Fitting a minibinder to an Enterococcus phosphosugar-binding regulator

A helical surface that mixes exposed phenylalanines and leucines with lysines and acidic residues poses an awkward chemical problem. A binder has to cover the greasy side chains while leaving the charges beside them either paired or in water. Here that surface belongs to a phosphosugar-binding transcriptional regulator from Enterococcus, and the binder is a helical protein of 64 residues. Every structure and outcome described below is computed, not measured.

The target sequence: MDLMKKMQQEIFTDSEQAVINYIMQHSENILDLSIYQLAKLSCSSTSTIVRVCKKLDFNGFKDFKTQLFKELKNQFLLEKTVDVNLPFQRNDSDYQVSLKIAQLTLESISQTQAYLNEKILQQSVDLLINAPTLIGIGISQNHVRLQEFQMKLLPIGRYIRLVNSQAEQFHLANNGNKDDVVLIISYSGKTADVVNEARMFHENGSKIIAITSNIKSPLAEYADLILDIPKFENLHFKVSNFSSQIAIEYILNVLYSCIYKRNFDMNYASVQLGPDSTFLF

The starting binder: SRLRAAIRKVDEAIADDDASEDENDALGDFFFSEYLYLRRRYSPDDPDFRRFIFLFQRFIDKIS

In silico complex, binder last:
Amino acid sequence: MDLMKKMQQEIFTDSEQAVINYIMQHSENILDLSIYQLAKLSCSSTSTIVRVCKKLDFNGFKDFKTQLFKELKNQFLLEKTVDVNLPFQRNDSDYQVSLKIAQLTLESISQTQAYLNEKILQQSVDLLINAPTLIGIGISQNHVRLQEFQMKLLPIGRYIRLVNSQAEQFHLANNGNKDDVVLIISYSGKTADVVNEARMFHENGSKIIAITSNIKSPLAEYADLILDIPKFENLHFKVSNFSSQIAIEYILNVLYSCIYKRNFDMNYASVQLGPDSTFLF
Amino acid sequence: SRLRAAIRKVDEAIADDDASEDENDALGDFFFSEYLYLRRRYSPDDPDFRRFIFLFQRFIDKIS
Repeated sequence: MDLMKKMQQEIFTDSEQAVINYIMQHSENILDLSIYQLAKLSCSSTSTIVRVCKKLDFNGFKDFKTQLFKELKNQFLLEKTVDVNLPFQRNDSDYQVSLKIAQLTLESISQTQAYLNEKILQQSVDLLINAPTLIGIGISQNHVRLQEFQMKLLPIGRYIRLVNSQAEQFHLANNGNKDDVVLIISYSGKTADVVNEARMFHENGSKIIAITSNIKSPLAEYADLILDIPKFENLHFKVSNFSSQIAIEYILNVLYSCIYKRNFDMNYASVQLGPDSTFLF
Repeated sequence: SRLRAAIRKVDEAIADDDASEDENDALGDFFFSEYLYLRRRYSPDDPDFRRFIFLFQRFIDKIS
């Protein structure tokens, strides 16, 4: 819930608005006030504050303060950004490291979601759903992300072709055709073998969806659709590619969920009919 | 320290199944005041302050 937006959108009487104006101006300090202190400071009454809380769908001032605390502490915990290239320090405890990795993860998802273009996402899902043949291209950890995507697609009766080596990826590209939709992942957009395979798919008439942080890259030149992700890590000077891998996994989960939703009842039934209580995934 | 005392107190409040509604309300008000004091002194990544915030959230959820 966004309490500040709810307070701005609701219609209040003049006396109720005085309470709202005080709360919005002094939001952190509200947590330390009794209802009587707030009434005095806002030049209103406790009955006015109760009516304000009720209009905002709270069971009283205590319930309101509980929600205010939840939102203020969430803002506070997200206020400090971590360096995605060096997210922790030599002297950090294991627990401090866990907190910094959590914040880095949350920031990656938040920023990647903000980058998603609604029309490009819709068009990408349309291509994926209508593809006679779906091929995944990615190296190293990106291949692992694609393997996870393949595993999600299987219970809903869909398949993405993946191969284990660059020689095999070359052969997929060399034999590409207009019926292929190719999902290609390269963070830099400059991975030589991937760019070469994208060129070959393009020349063979395949449709290409690229996931990359570089919309002006060689890979992007061959793509029909680009699912853009933020530039997170330095290519060379980083502890690991935490944020970019989280972003790629997030995009693949969004694609899966959109594909699932387009035929929701059939896919829901299919997933429910999977292996019994001994699920091994 | 005041922070570690706050952590112990919220831990004790979570564990106390015999507290009345009025006692829990007073503790909530106390913890709101402690949160405001502590957030001005500690960064968002201080592990003890994060622990206090987490425990206070659990206390709120328990008494809701």

In the starting model, the binder's second helix lies against target residues L31 and F69 and the charges around them. Its third helix covers target F69, F76 and L77, and the connecting loop also meets F76. Each step makes one or two replacements in the incumbent, the best design so far, and is judged against it.

The first step, D25→E in the binder's second helix, is probably deleterious by the calculation. Aspartate rests against target K62 and forms a salt bridge with it. Glutamate keeps the charge but adds a methylene, and the variant has no reliably predicted placement on the target. Reach may matter here as well as charge, though the result is uncertain. D25 stays.

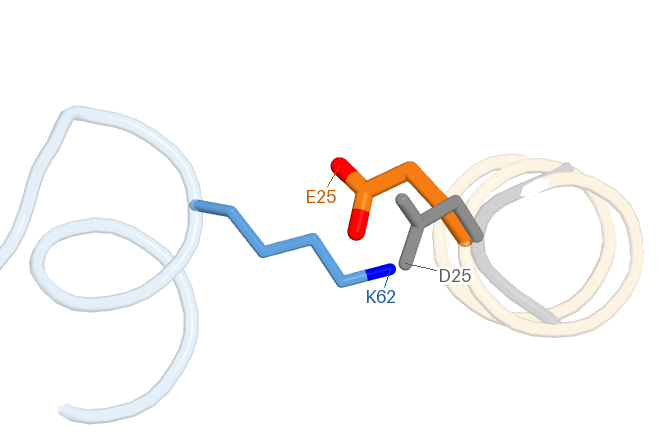
Binder D25→E beside target K62, with the variant overlaid on the earlier pose, the old side chain in gray, the new one in orange and the target residue in blue. The close-ups each come from a single predicted structure, whose polar contacts are dashed; a bond that most other predictions lack is treated as absent in the text.

Q57→M, in the third helix, is predicted to be neutral. Glutamine only grazes target F69, K70 and K73, whereas methionine settles against all three. A flexible nonpolar chain suits an aromatic ring and the hydrocarbon stems of lysines, yet the closer contact brings no clear advantage, and glutamine remains.

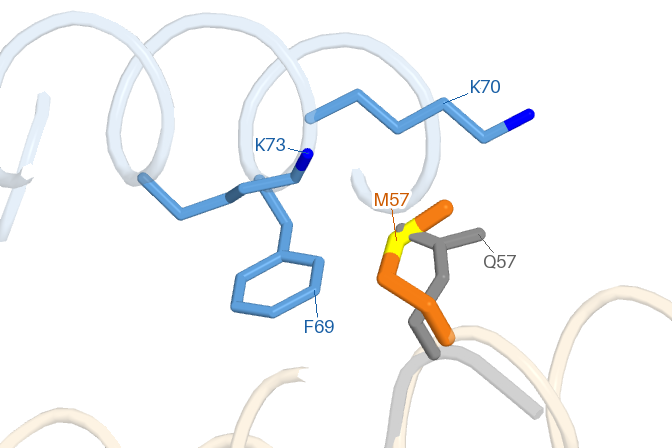
Binder Q57→M with target F69, K70 and K73.

Next door, F56→Y underperforms in silico. The incumbent's phenylalanine leans on target F69, but with tyrosine the model finds no dependable arrangement of the complex. The only addition is a hydroxyl, which may be hard to fit or to keep hydrated where the two rings meet.

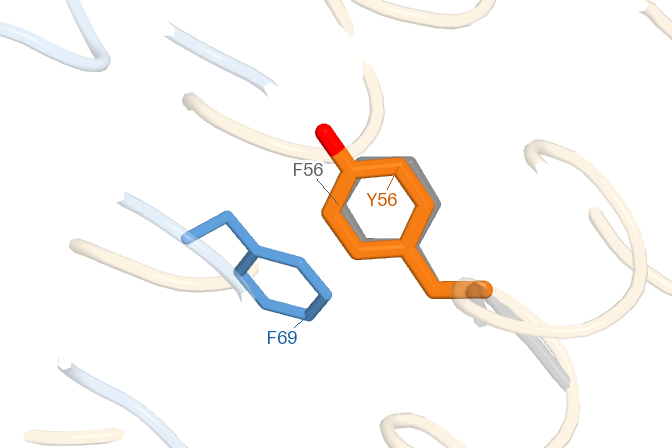
Binder F56→Y near target F69, with the variant superimposed on the earlier pose.

The calculation disfavors S33→E in the second helix. Serine makes a hydrogen bond to target D32, and the glutamate variant cannot be placed with confidence. A longer, negatively charged side chain facing an aspartate suggests repulsion, crowding or both.

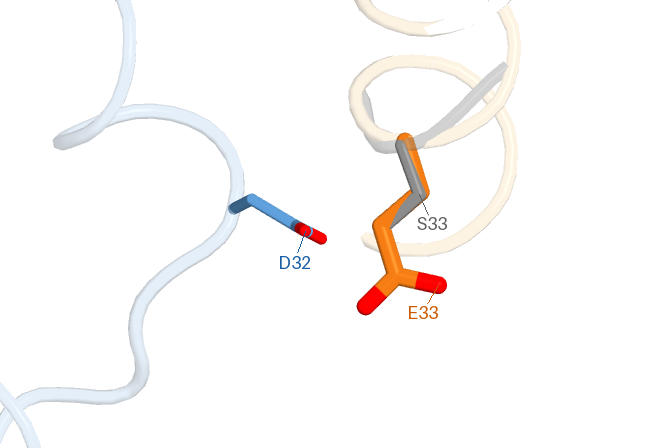
Binder S33→E and target D32, with the variant set onto the earlier pose.

Combining S33→K with the loop replacement P44→V is predicted to be deleterious. Lysine could in principle turn the serine's hydrogen bond with target D32 into a salt bridge, and valine could take over the proline's nonpolar contact with target F76. No trustworthy complex emerges, however, and either replacement could be responsible.

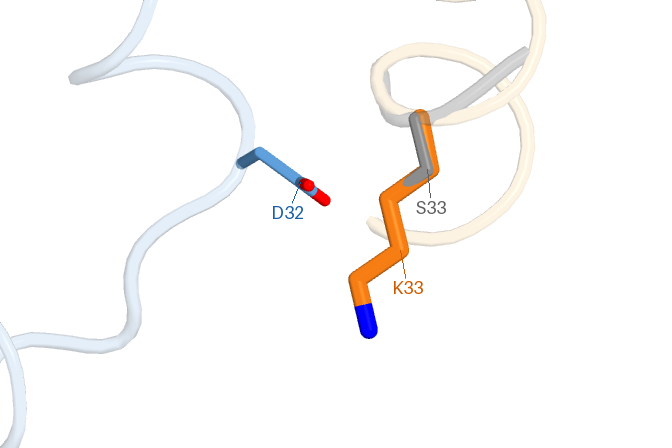
Binder S33→K by target D32, shown in the earlier design's pose.

F32→E in the second helix, together with S43→I in the loop, is disfavored by the calculation. Binder F32 nestles among target L31, K65 and F69, while binder S43 only skims target F76. The variant's position on the target is left uncertain. Putting a carboxylate in a largely nonpolar niche seems the likelier problem, although this step does not separate the two changes.

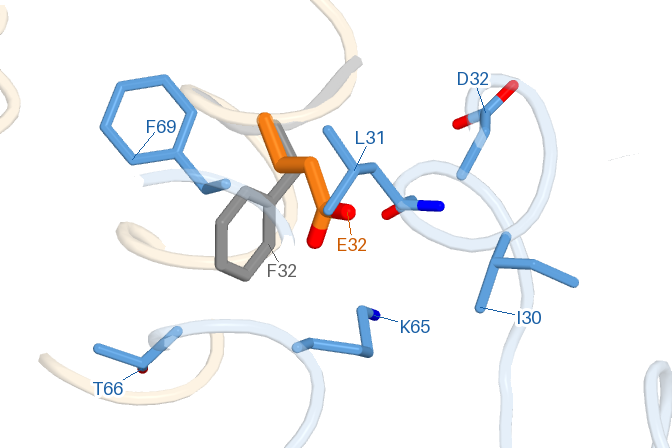
Binder F32→E among target I30, L31, D32, K65, T66 and F69, with the variant overlaid on the earlier pose.

D25→L underperforms the incumbent in silico. Leucine branches much as aspartate does, but it cannot form the salt bridge to target K62, and the prediction settles on no convincing complex. Taken with the glutamate result, this suggests that the position suits a side chain that is both short and acidic.

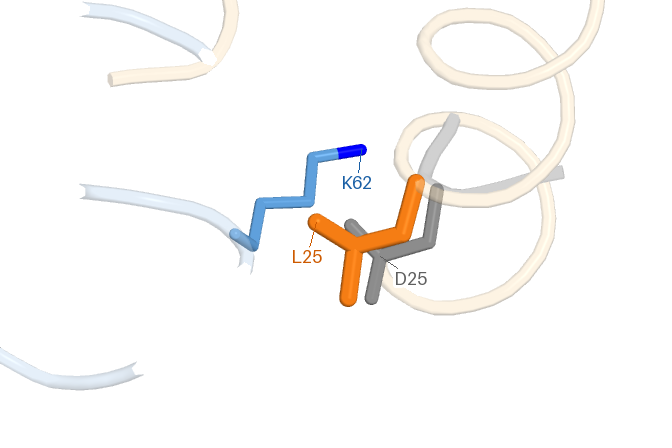
Binder D25→L next to target K62, shown in the earlier design's pose.

Y35→F, in the second helix, is predicted to be beneficial. Tyrosine lies against target L31, F69 and K73, and phenylalanine keeps those neighbors while also reaching target L72. Removing the hydroxyl plausibly lets the ring sit more comfortably in this greasy patch, with no polar group to strip of water. The F35 variant becomes the incumbent.

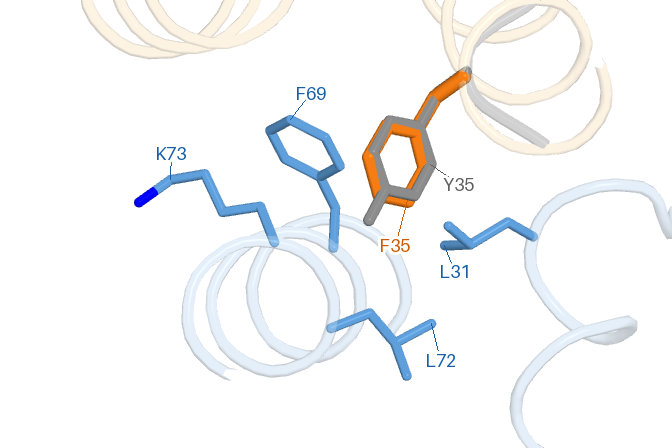
Binder Y35→F with target L31, F69, L72 and K73, the old binder superimposed on the new pose.

The calculation disfavors L36→M in the second helix paired with S43→F in the loop. Methionine retains the leucine's contacts with target L31 and D32 and adds target E28, while the new phenylalanine, like the serine, hardly reaches target F76. Elsewhere, binder R50 loses its contact with target L77. That loss may contribute, but it cannot be assigned to either replacement, and both are dropped.

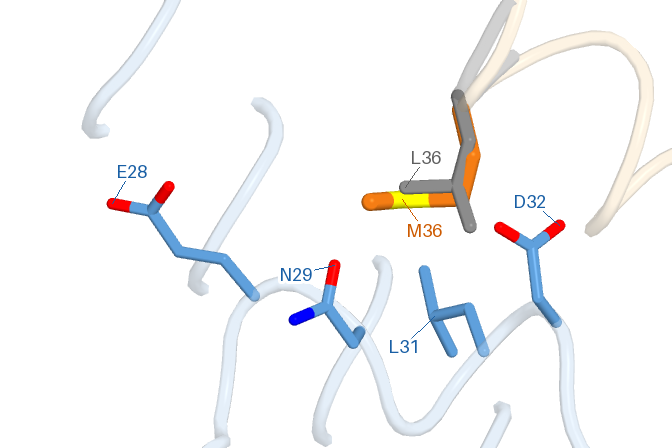
Binder L36→M with target E28, N29, L31 and D32.

In the third helix, R50→S is predicted to be deleterious. Arginine lies against target L77 and makes a hydrogen bond to target S110, whereas serine keeps no consistent contact. Arginine offers a long hydrocarbon stem and a polar tip, and serine appears too short to stand in for either.

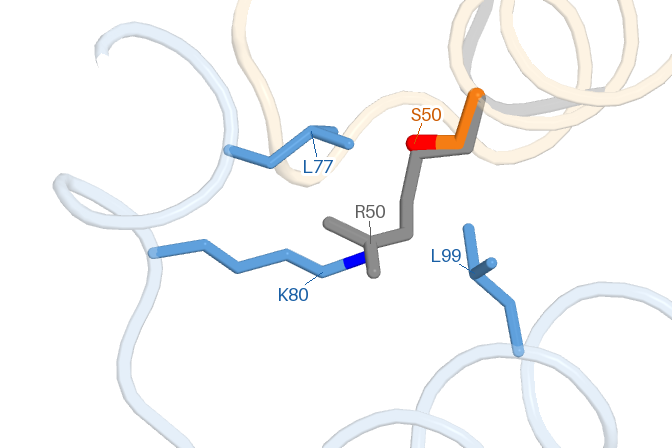
Binder R50→S with target L77, K80 and L99, the old binder overlaid on the new pose.

F49→M, one residue earlier, outperforms the incumbent in silico. Both side chains rest on target F76. Farther away, binder Q57 gains contact with target K70, and a backbone hydrogen bond between binder D25 and target K62 disappears. Flexible methionine may let the helices seat a little differently, but the contacts do not clearly explain the gain. M49 is carried forward alongside F35.

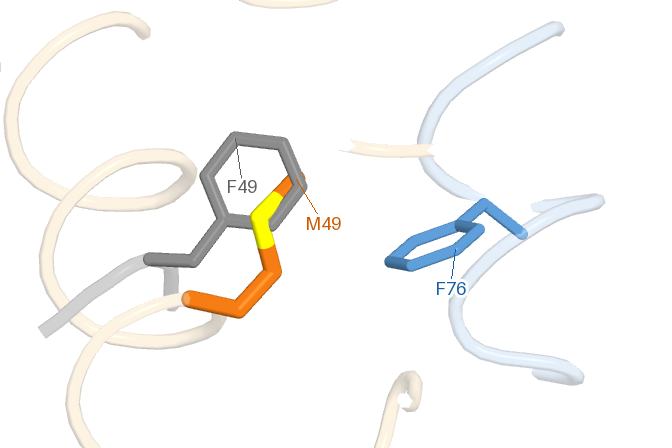
Binder F49→M beside target F76.

S33→A and R40→E, both in the second helix, together come out neutral in the calculation. Alanine gives up the hydrogen bond to target D32 and only brushes that residue. Arginine had a marginal contact with target N29, and glutamate has no lasting one. The serine's hydrogen bond thus looks dispensable, at least in this pairing, and small size may matter more at binder position 33. The incumbent is unchanged.

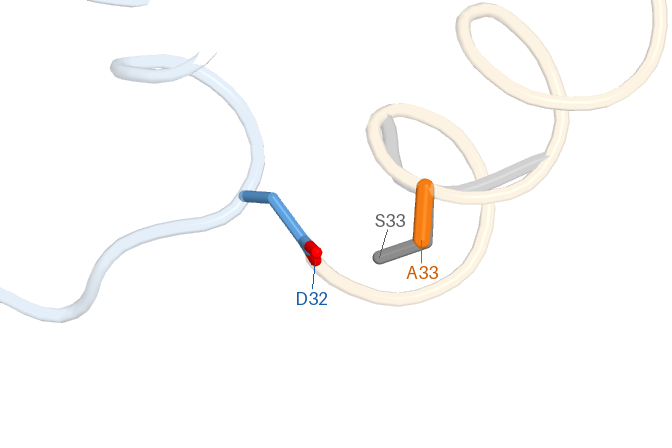
Binder S33→A near target D32, with the old binder set onto the new pose.

F32→L with R39→M, again in the second helix, is predicted to be deleterious. Leucine touches target L31, K65 and F69 just as phenylalanine does, though it has less surface to offer. Methionine keeps the arginine's contact with target F76 but loses both the contact and the salt bridge with target E28. This step alone cannot tell which change matters.

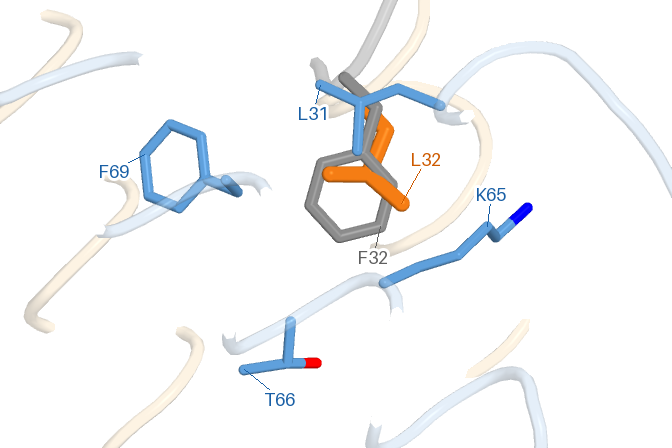
Binder F32→L among target L31, K65, T66 and F69.

R39→M by itself performs on a par with the incumbent in silico. Methionine lies against target E28 and F76 without the salt bridge. Meanwhile binder F32 gains target T66, and binder Q57 loses target K70 and K73. The charge pair therefore seems optional, which points to F32→L, alone or in combination, as the liability in the previous step. Arginine is retained.

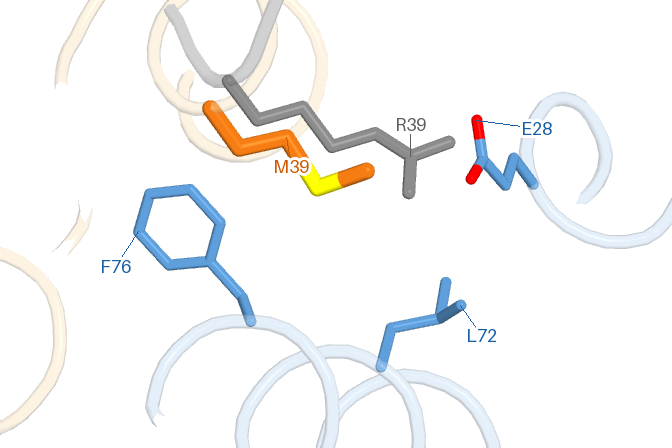
Binder R39→M with target E28, L72 and F76.

P47→L, near the start of the third helix, is predicted to be neutral. Neither proline nor leucine makes sustained contact with the target, which fits the lack of effect. Binder R39 no longer presses against target E28, at no evident cost, and the proline stays.

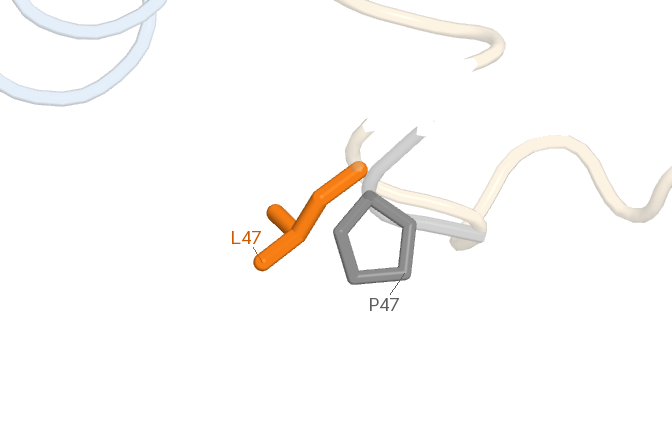
Binder P47→L, with no target residue near enough to draw.

The loop replacement P44→F is strongly disfavored by the calculation. In the incumbent, proline touches target F76 and L77. Phenylalanine keeps only F76, and binder R39 loses its close packing with target E28, although the same loss was tolerated in the previous step. These changes seem small for so large a setback. Proline is compact and restricts the backbone, so it may hold the loop in a shape that a bulky aromatic residue cannot maintain.

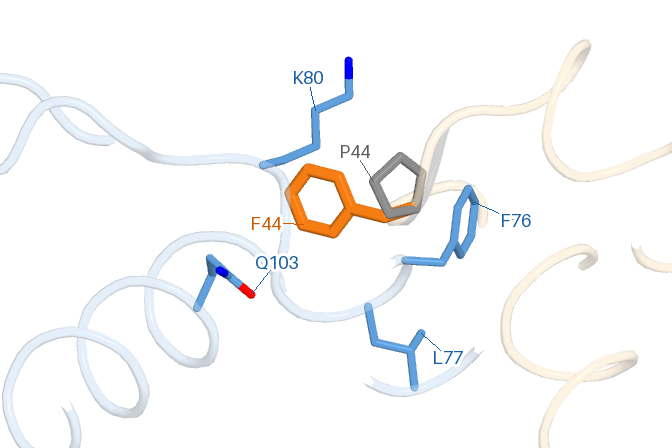
Binder P44→F with target F76, L77, K80 and Q103, the old binder superimposed on the new pose.

G28→L in the second helix, made together with D45→N in the loop, is favored by the calculation. Glycine has no stable contact with the target, whereas leucine reaches target K62 and T66, and binder F32 also gains T66. Leucine adds nonpolar surface and generally supports a helix better than glycine. At binder position 45, neither residue engages the target steadily, but removing a negative charge could affect the loop or the overall electrostatics. The credit belongs to the pair, and both are kept.

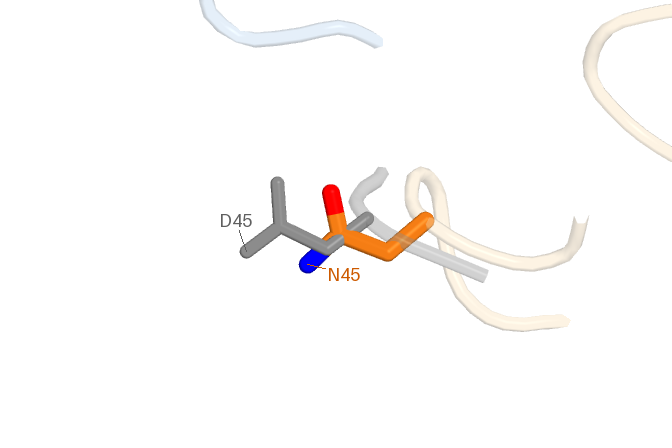
Binder D45→N, with no target residue close enough to be shown.

The best design overall carries G28→L, Y35→F, D45→N and F49→M. It outperforms the starting binder by a wide margin in silico, and its interface is predicted with confidence.

Its sequence: SRLRAAIRKVDEAIADDDASEDENDALLDFFFSEFLYLRRRYSPNDPDMRRFIFLFQRFIDKIS

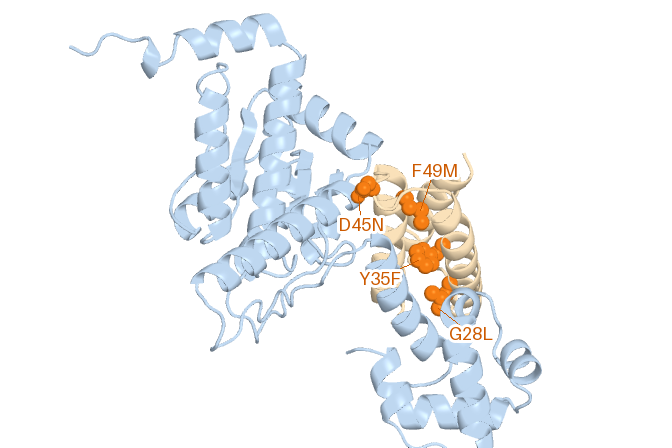
The whole final complex, with the target in pale blue, the binder in pale orange and the side chains that differ from the start as orange spheres.

The predictions favor a binder that covers the target's nonpolar strip with closely fitting hydrophobic side chains. Around target F69, that means phenylalanines at binder positions 32, 35 and 56, supported by binder I60, with binder L36 on target L31 and binder L28 extending the cover to target K62 and T66. Around target F76 and L77, it means proline at binder position 44, methionine at 49, a long arginine at 50 and isoleucine at 53. In the final model, binder F54 also rests against target L77, S110, Q111 and A114, binder R51 makes a hydrogen bond to the backbone of target L116, and binder R58 meets target Y115 and pairs with target D228, though no step tests these three positions.

At the polar edge, the predictions favor a short aspartate at binder position 25 beside target K62, even though the final model shows contact there without a salt bridge, and a small residue at binder position 33 opposite target D32. Binder D29 pairs with target K65 and binder R39 with target E28, but methionine serves about equally well at 39. The changes to avoid, by these calculations, are a ring hydroxyl at binder position 35 or 56, leucine and probably glutamate at 25, glutamate at 33, serine at 50 and especially a bulky ring at 44. The paired replacements also argue, less directly, against lysine at 33 and against a smaller or charged side chain at 32.